# Minibinder design against a transglycosylase SLT domain protein

The target is a transglycosylase SLT domain-containing protein from Enterobacteriaceae. Its site is built from helices and adjoining loops, with both hydrophobic and polar side chains.

Target sequence: MEVSRELSIDPNYIMACIALETGKTFRTDIKNPGSSATGLIQFMDDTAKDLGTTTRQLRAMNHVEQMEYVKRYFKMQADNVGVSTEQWTLEDVYYSIFRPKTILLGPNDVVYQRSDGDYYSKNQYHDRNSDWKITKNEIAENIRINYNLGIPEAG

Starting 71-residue minibinder: DDELIEEFKRFFRRNANSPAEERRSRPMLALFAIFAERFGGEGGRSLLRFLRSLTKAILDSDDDDFFFFFS

In silico complex, binder last:
Amino acid sequence: MEVSRELSIDPNYIMACIALETGKTFRTDIKNPGSSATGLIQFMDDTAKDLGTTTRQLRAMNHVEQMEYVKRYFKMQADNVGVSTEQWTLEDVYYSIFRPKTILLGPNDVVYQRSDGDYYSKNQYHDRNSDWKITKNEIAENIRINYNLGIPEAG
Amino acid sequence: DDELIEEFKRFFRRNANSPAEERRSRPMLALFAIFAERFGGEGGRSLLRFLRSLTKAILDSDDDDFFFFFS
């Protein structure tokens, strides 16, 4: 089953996001040491449960098997957000992995700020201007940088 | 498709600086095969170009650059 054709998502977008999430290893068994995040798109325990599996089971899957769950994940989040995957930009694919409802925000909307506690501190690397606020557009910078490695730079 | 996959394997062998770097290509090749089988032709070629550029950037950086964005 063709994941990108079923979802109408550019496979370059998916590969760029997997590269970012796996530290460019593209391994199905990569686990974040600080959380339950596991695999190609760093599935969390709660997410795995919603998809009818576990992070332990996901970690044991080959690429074909785990990509089926990646497909199901994107479909589930598109339904939850109310925006079809065919409308998703590169940034939206990443937002769907990071925090799906971010797709609905404006580019300068604040996603996390210092008063959000652990949500802010765990994501502080996105706060590029160190103003204690993480905006939608700031979150997208890392995926844009990563994606641009796969295309020729204009400057 | 098989021709695109073999082309990517040749690219990786030519550009990897160590056996460890060449072995790192296996997970990416597995994903490429999943997508390329369904696209074929122009779609598969576009993904190949994307992954070759990405791979070259990865292989040309030192190990510290590898973790700059992704750890």

All structures and changes in binding described here are predicted rather than measured. Each mutant is made from, and compared with, the reference, meaning the best design so far. Changed residues always belong to the binder, and the residues they contact belong to the target.

## Helices 2 and 3 around target Met15

In L31A+I34V, both changes lie on binder helix 2. Leu31 rests among target Met15, Ile18, Phe26, Leu40, His63 and Met67, and Ile34 meets His63, Val64 and Met67. If the pair is introduced, the predicted verdict for binding is severe impairment. No reliable complex emerges, plausibly because the smaller side chains underfill a largely hydrophobic patch.

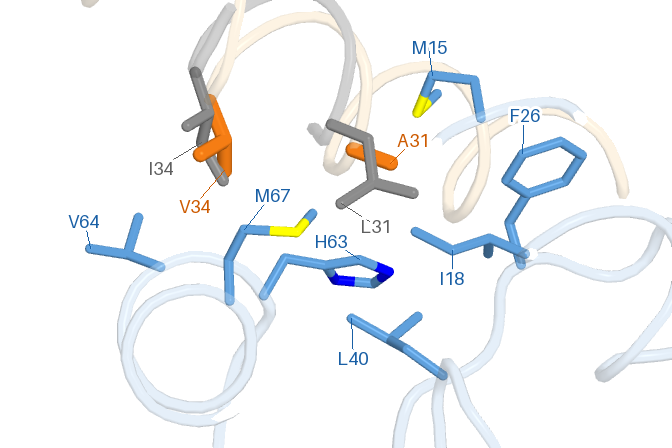
L31A+I34V, with old side chains in gray, new ones in orange, and target residues including Met15, Phe26, His63 and Met67 in blue. Each close-up shows one of several predicted models, with close polar atoms joined by dashes; only those that persist from model to model count as bonds in the text.

F35Y+I58V alters Phe35, which touches target Ser4, Pro11, Ile14, Met15 and Met67, and Ile58 on helix 3, which touches Lys24. In this mutant, predicted binding is greatly diminished, and the binder cannot be placed with confidence. The added hydroxyl may suit its mostly nonpolar surroundings poorly, although the shorter Val58 could contribute.

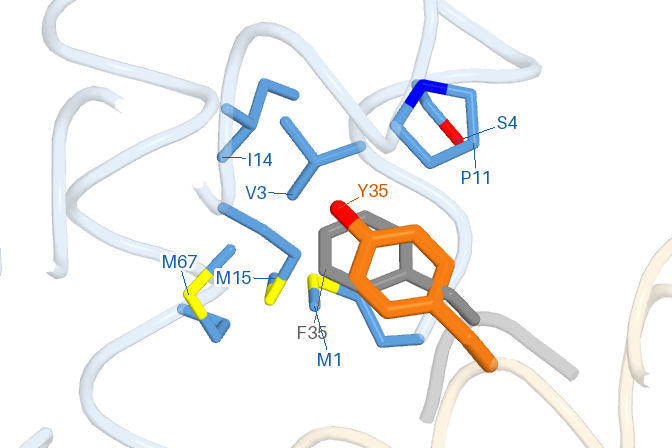
F35Y beside target Pro11, Ile14, Met15 and Met67.

F35H+F66W+F70W changes the same Phe35 and two residues of the binder's tail, Phe66 against target Gly23 and Lys24, and Phe70 against Gly23. When binding is computed, the result is a large loss relative to the reference. There is no dependable structure to show whether the polar histidine or the bulkier tryptophans are responsible.

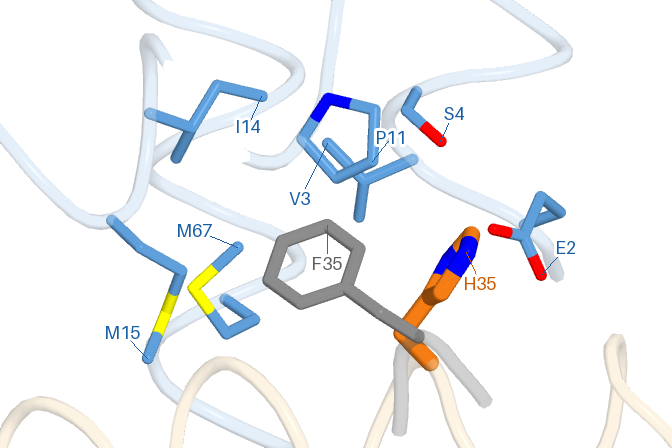
F35H overlaid on the reference pose, near target Pro11, Ile14, Met15 and Met67.

L54G+I58E acts on helix 3, where Leu54 leans on target Leu149 and Ile58 on Lys24. For this pair, predicted binding is far lower, and the binder's position is uncertain. Glycine removes a side chain and tends to loosen helices, which may outweigh any attraction between the new glutamate and target Lys24.

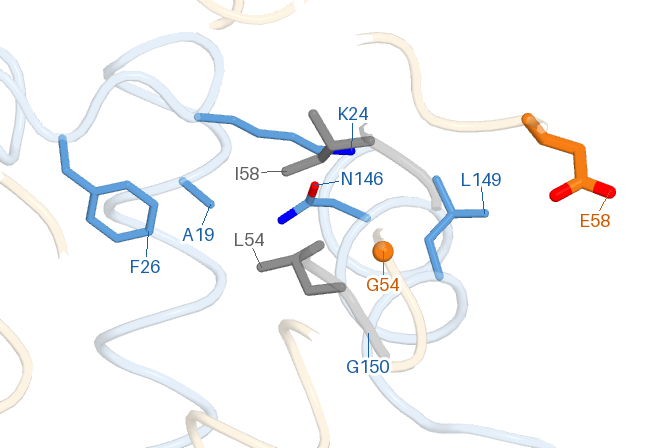
L54G+I58E beside target Lys24, Asn146 and Leu149.

A30S+F35N replaces Ala30, next to target His63, and Phe35, in the patch around Pro11 and Met15. If both are introduced, the expected verdict is severe impairment, with no trustworthy complex. Every replacement of Phe35 so far adds polarity and accompanies a large loss, suggesting a preference for a nonpolar ring, though none is tested alone.

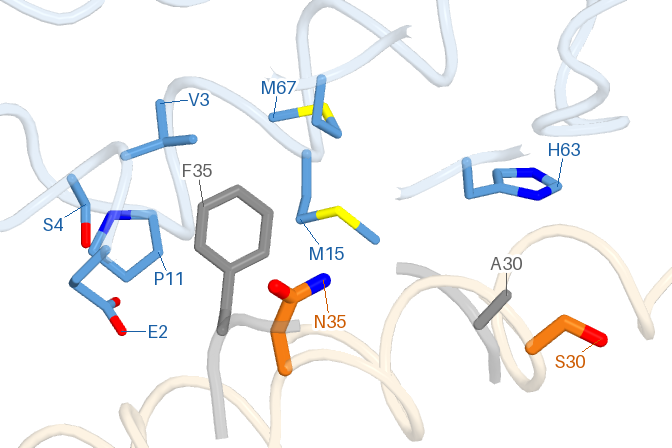
A30S+F35N overlaid on the reference pose, near target Pro11, Met15, His63 and Met67.

F39Y+L47T+I58L spans both helices. Phe39 contacts target Glu2, Ser4 and Pro11, Leu47 contacts Pro11 and Asn12, and Ile58 contacts Lys24. This mutant's modelled binding is sharply diminished, and its contacts cannot be assigned. Threonine is smaller, more polar and less suited to helices than leucine, which offers one explanation, but the three effects cannot be separated here.

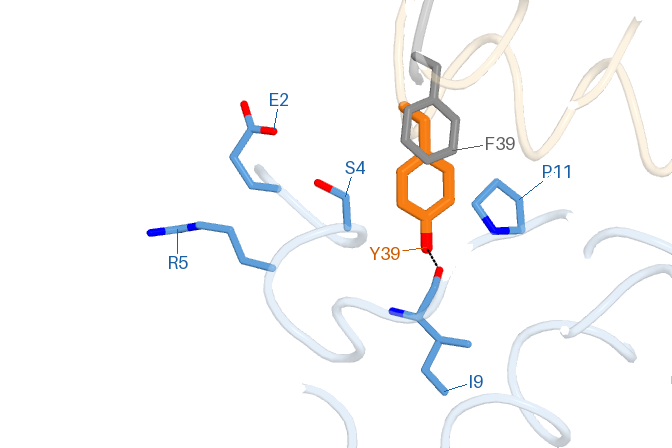
F39Y beside target Glu2, Ser4, Ile9 and Pro11.

L31I+R38Q+L47F changes Leu31 in the Met15 patch, Arg38 against target Glu2, and Leu47 against Pro11 and Asn12. The computed result for binding is a large loss against the reference, again without a convincing complex. Altered branching, a lost charge or crowding by the new ring could each play a part.

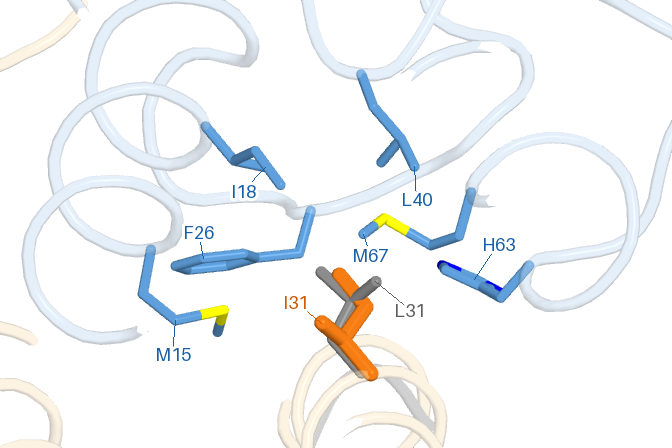
L31I among target Met15, Ile18, Phe26 and Met67.

## Helix 3 along target Asn146 to Gly150

L54Y+S71H changes Leu54, which touches target Leu149, and the terminal Ser71, which has no stable partner. For this pair, predicted binding is higher, and the mutant becomes the reference. Tyr54 reaches target Ala19, Lys24, Asn146, Leu149 and Gly150, hydrogen bonds to Asn146, and forms a backbone-to-backbone hydrogen bond with Leu149. His71 makes no lasting contact in this model. The likelier source of the gain is therefore the tyrosine, whose broad ring and polar tip suit a mixed surface, although neither change is isolated.

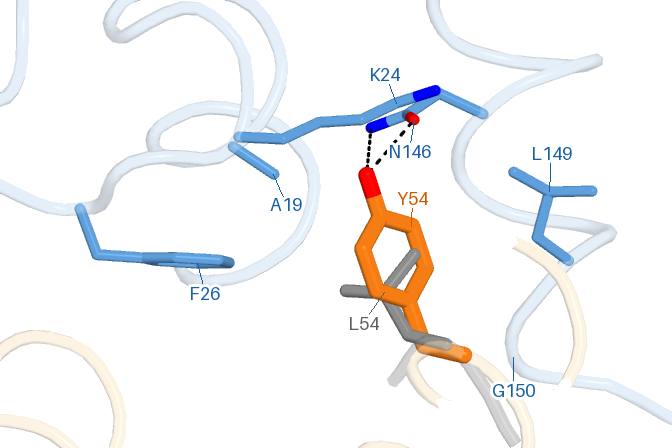
L54Y beside target Ala19, Lys24, Asn146 and Leu149.

I34V+F50H+L51M alters Ile34 against target His63 and Val64, Phe50 against Asn12, Tyr147, Gly150 and Ile151, and Leu51 against Met15. If these are introduced, the predicted verdict is severe impairment. Val34 and Met51 keep the old partners, and His50 hydrogen bonds to Asn12 and the Tyr147 backbone but leaves Ile151. The binder shifts, parting Leu31 from target Leu40 and Leu47 from Asn12, and breaking the backbone bond of Tyr54. The new hydrogen bonds apparently fail to repay the disturbed packing.

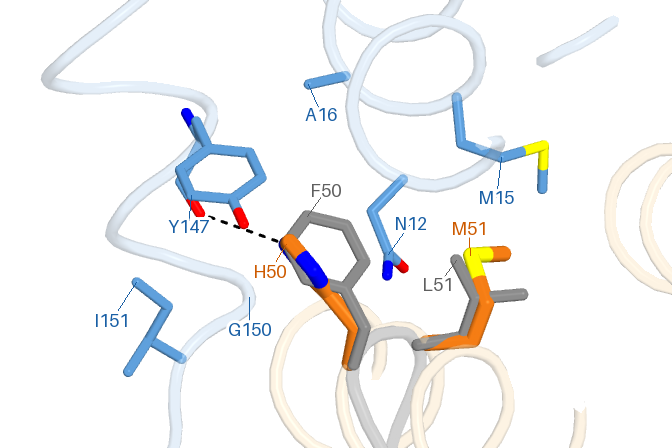
F50H+L51M beside target Asn12, Met15, Tyr147 and Ile151.

P27R+R38L+F50M replaces Pro27 against target Phe26 and Arg27, Arg38 against Glu2, and Phe50 in its seat by Tyr147. The mutant's expected binding is greatly diminished, with no secure placement. Possible causes include a positive charge near target Arg27 and the loss of the flat ring at binder position 50.

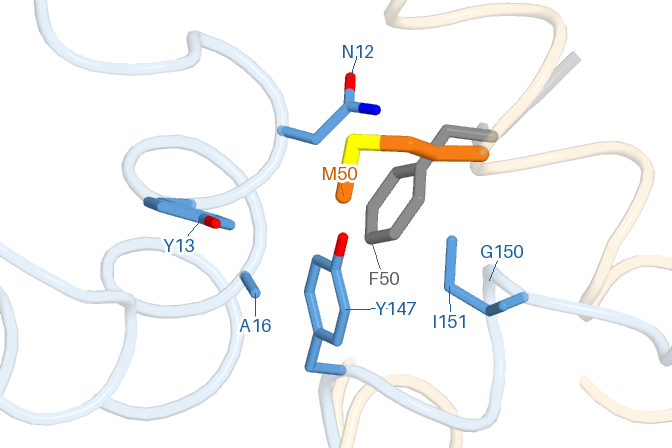
F50M overlaid on the reference pose, near target Asn12, Tyr147 and Ile151.

## The hydrophobic center and its polar rim

L31Q+F50K+I58E changes Leu31 in the Met15 patch, Phe50 by target Tyr147, and Ile58 by Lys24. When binding is modelled, the result is a large loss relative to the reference, and no reliable arrangement is found. Burying polar or charged groups costs them their water, probably a heavy price across three hydrophobic contacts.

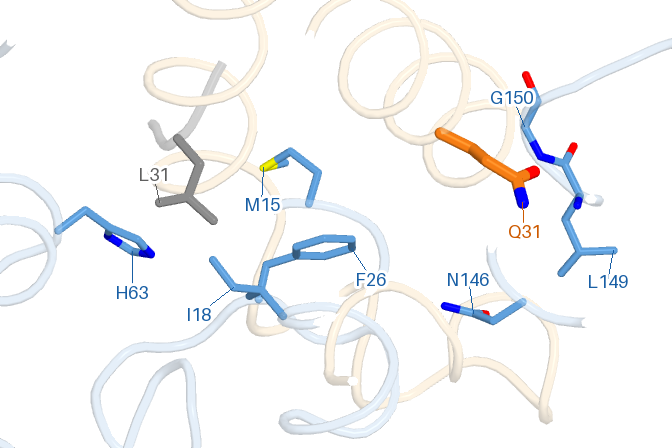
L31Q overlaid on the reference pose, near target Met15, Ile18, Phe26 and His63.

L31V+L47N alters the same Leu31 along with Leu47, which now touches target Pro11, Asn12 and Met15. For this pair, predicted binding is far lower. Val31 keeps Met15, Phe26 and Met67 but no longer reaches Ile18, Leu40 or His63. Asn47 trades its packing for a hydrogen bond to Asn12, and Tyr54 loses its backbone bond to Leu149. Thinner hydrophobic coverage is the likely cause.

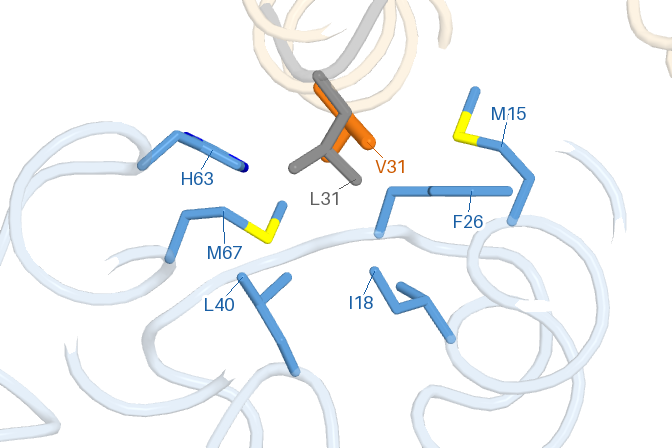
L31V among target Met15, Ile18, Phe26, Leu40 and Met67.

L31I+R38K changes Leu31 in the central patch and Arg38 beside target Glu2. If the pair is introduced, the predicted verdict is essentially no change, so the reference stays. Ile31 holds Met15, Ile18, Phe26 and His63 while giving up Leu40 and Met67. Lys38 forms a salt bridge with target Glu6 but sits near the like-charged Lys71. Isoleucine seems tolerable, which points toward R38Q or L47F in the earlier triple mutant, although that had a different background.

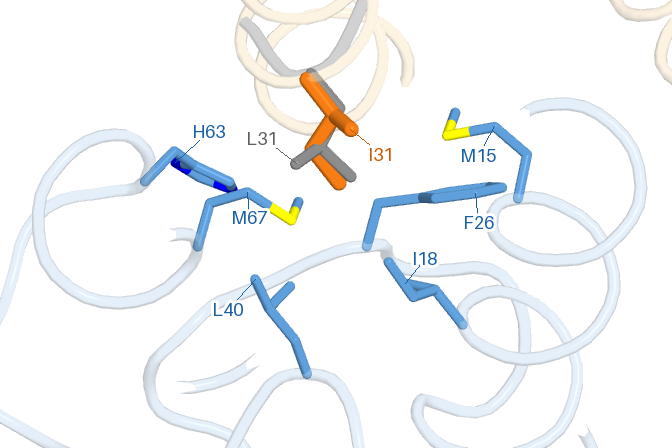
L31I among target Met15, Ile18, Phe26 and His63.

S53D+Y54N replaces Ser53, against target Gly150, and Tyr54, with its broad contacts and hydrogen bond to Asn146. In this mutant, computed binding is greatly diminished, and the complex is poorly defined. Asparagine is probably too short to cover the tyrosine's surface, and a charge against target Gly150 may add a penalty.

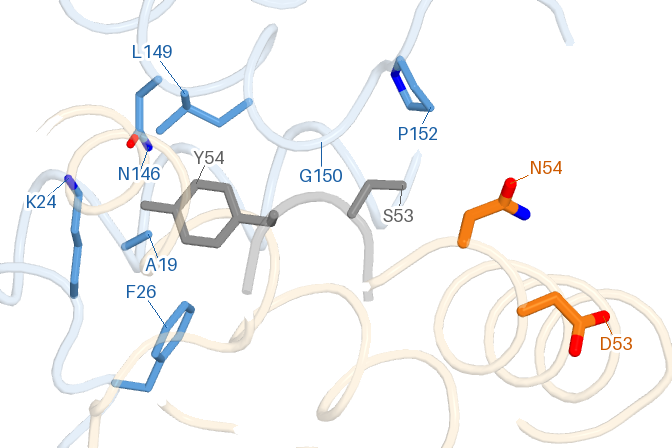
S53D+Y54N overlaid on the reference pose, near target Lys24, Asn146, Leu149 and Gly150.

L31I+R38K+D63A combines the earlier pair with a change at loop residue Asp63, which only grazes target Lys24. The predicted result for binding is rough parity with the reference, which is retained. Ile31 packs as it does in the pair, Lys38 remains near target Lys71 without the salt bridge, and Ala63 has no persistent contact. Binder Asp63 appears to matter little.

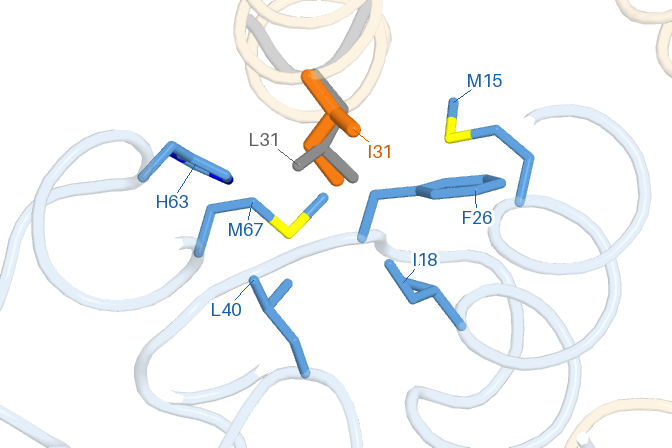
L31I beside target Met15, Phe26, Leu40 and His63.

P27N+F39Y+S46A changes Pro27 against target Phe26 and Arg27, Phe39 against Ser4 and Pro11, and Ser46, which just brushes Asn12. For this mutant, predicted binding is higher, and all three changes are kept. Asn27 hydrogen bonds to the target Thr25 backbone and touches Phe26 and His63, while Tyr39 bonds to the Ile9 backbone and stays on Pro11. Ala46 remains marginal, and binder Arg24 gains contact with Phe26. The gain plausibly comes from hydrogen bonds at the rim that leave the center intact, though no single change can take the credit. F39Y also occurs in an earlier mutant with a large loss, making its companions there the likelier cause.

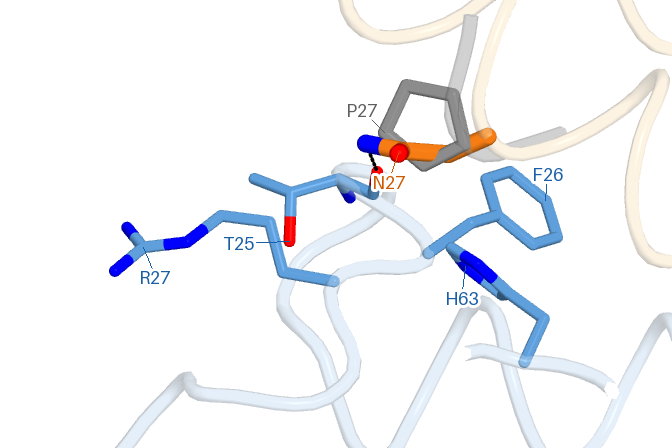
P27N beside target Thr25, Phe26, Arg27 and His63.

## The whole interface

The best design carries P27N+F39Y+S46A+L54Y+S71H and is predicted to bind far better than the start, with a confidently modelled interface. In this model, binder Arg38 forms salt bridges with target Glu6 and Glu68, and His71 hydrogen bonds to Glu21 and touches Gln42 and Ile97.

Final sequence: DDELIEEFKRFFRRNANSPAEERRSRNMLALFAIFAERYGGEGGRALLRFLRSYTKAILDSDDDDFFFFFH

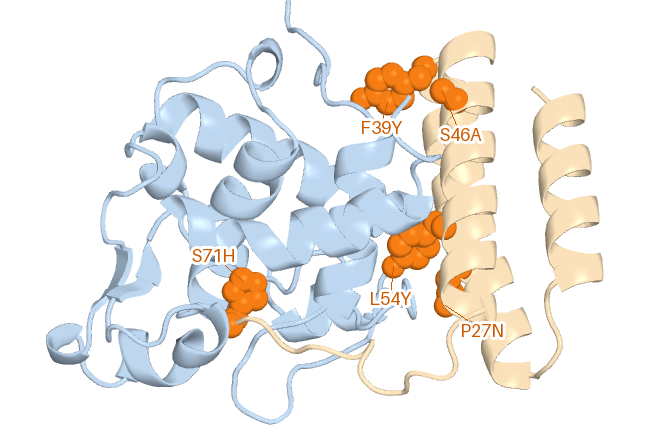
The final complex, with the target in pale blue, the binder in pale orange, and side chains that differ from the start as orange spheres.

The predictions favor a hydrophobic center over target Met15, Phe26 and Met67, with leucine (or possibly isoleucine) at binder position 31 and phenylalanine at 35, supported by Ile34, Leu47 and Leu51. Along target Asn146 to Ile151, they favor the aromatic rings of Phe50 and Tyr54. At the rim, they favor side chains that reach the target backbone, such as Asn27 and Tyr39, and accept arginine or lysine at 38. All of this rests on combined changes, but the predictions consistently disfavor shrinking the central side chains or making them polar, even in exchange for a hydrogen bond.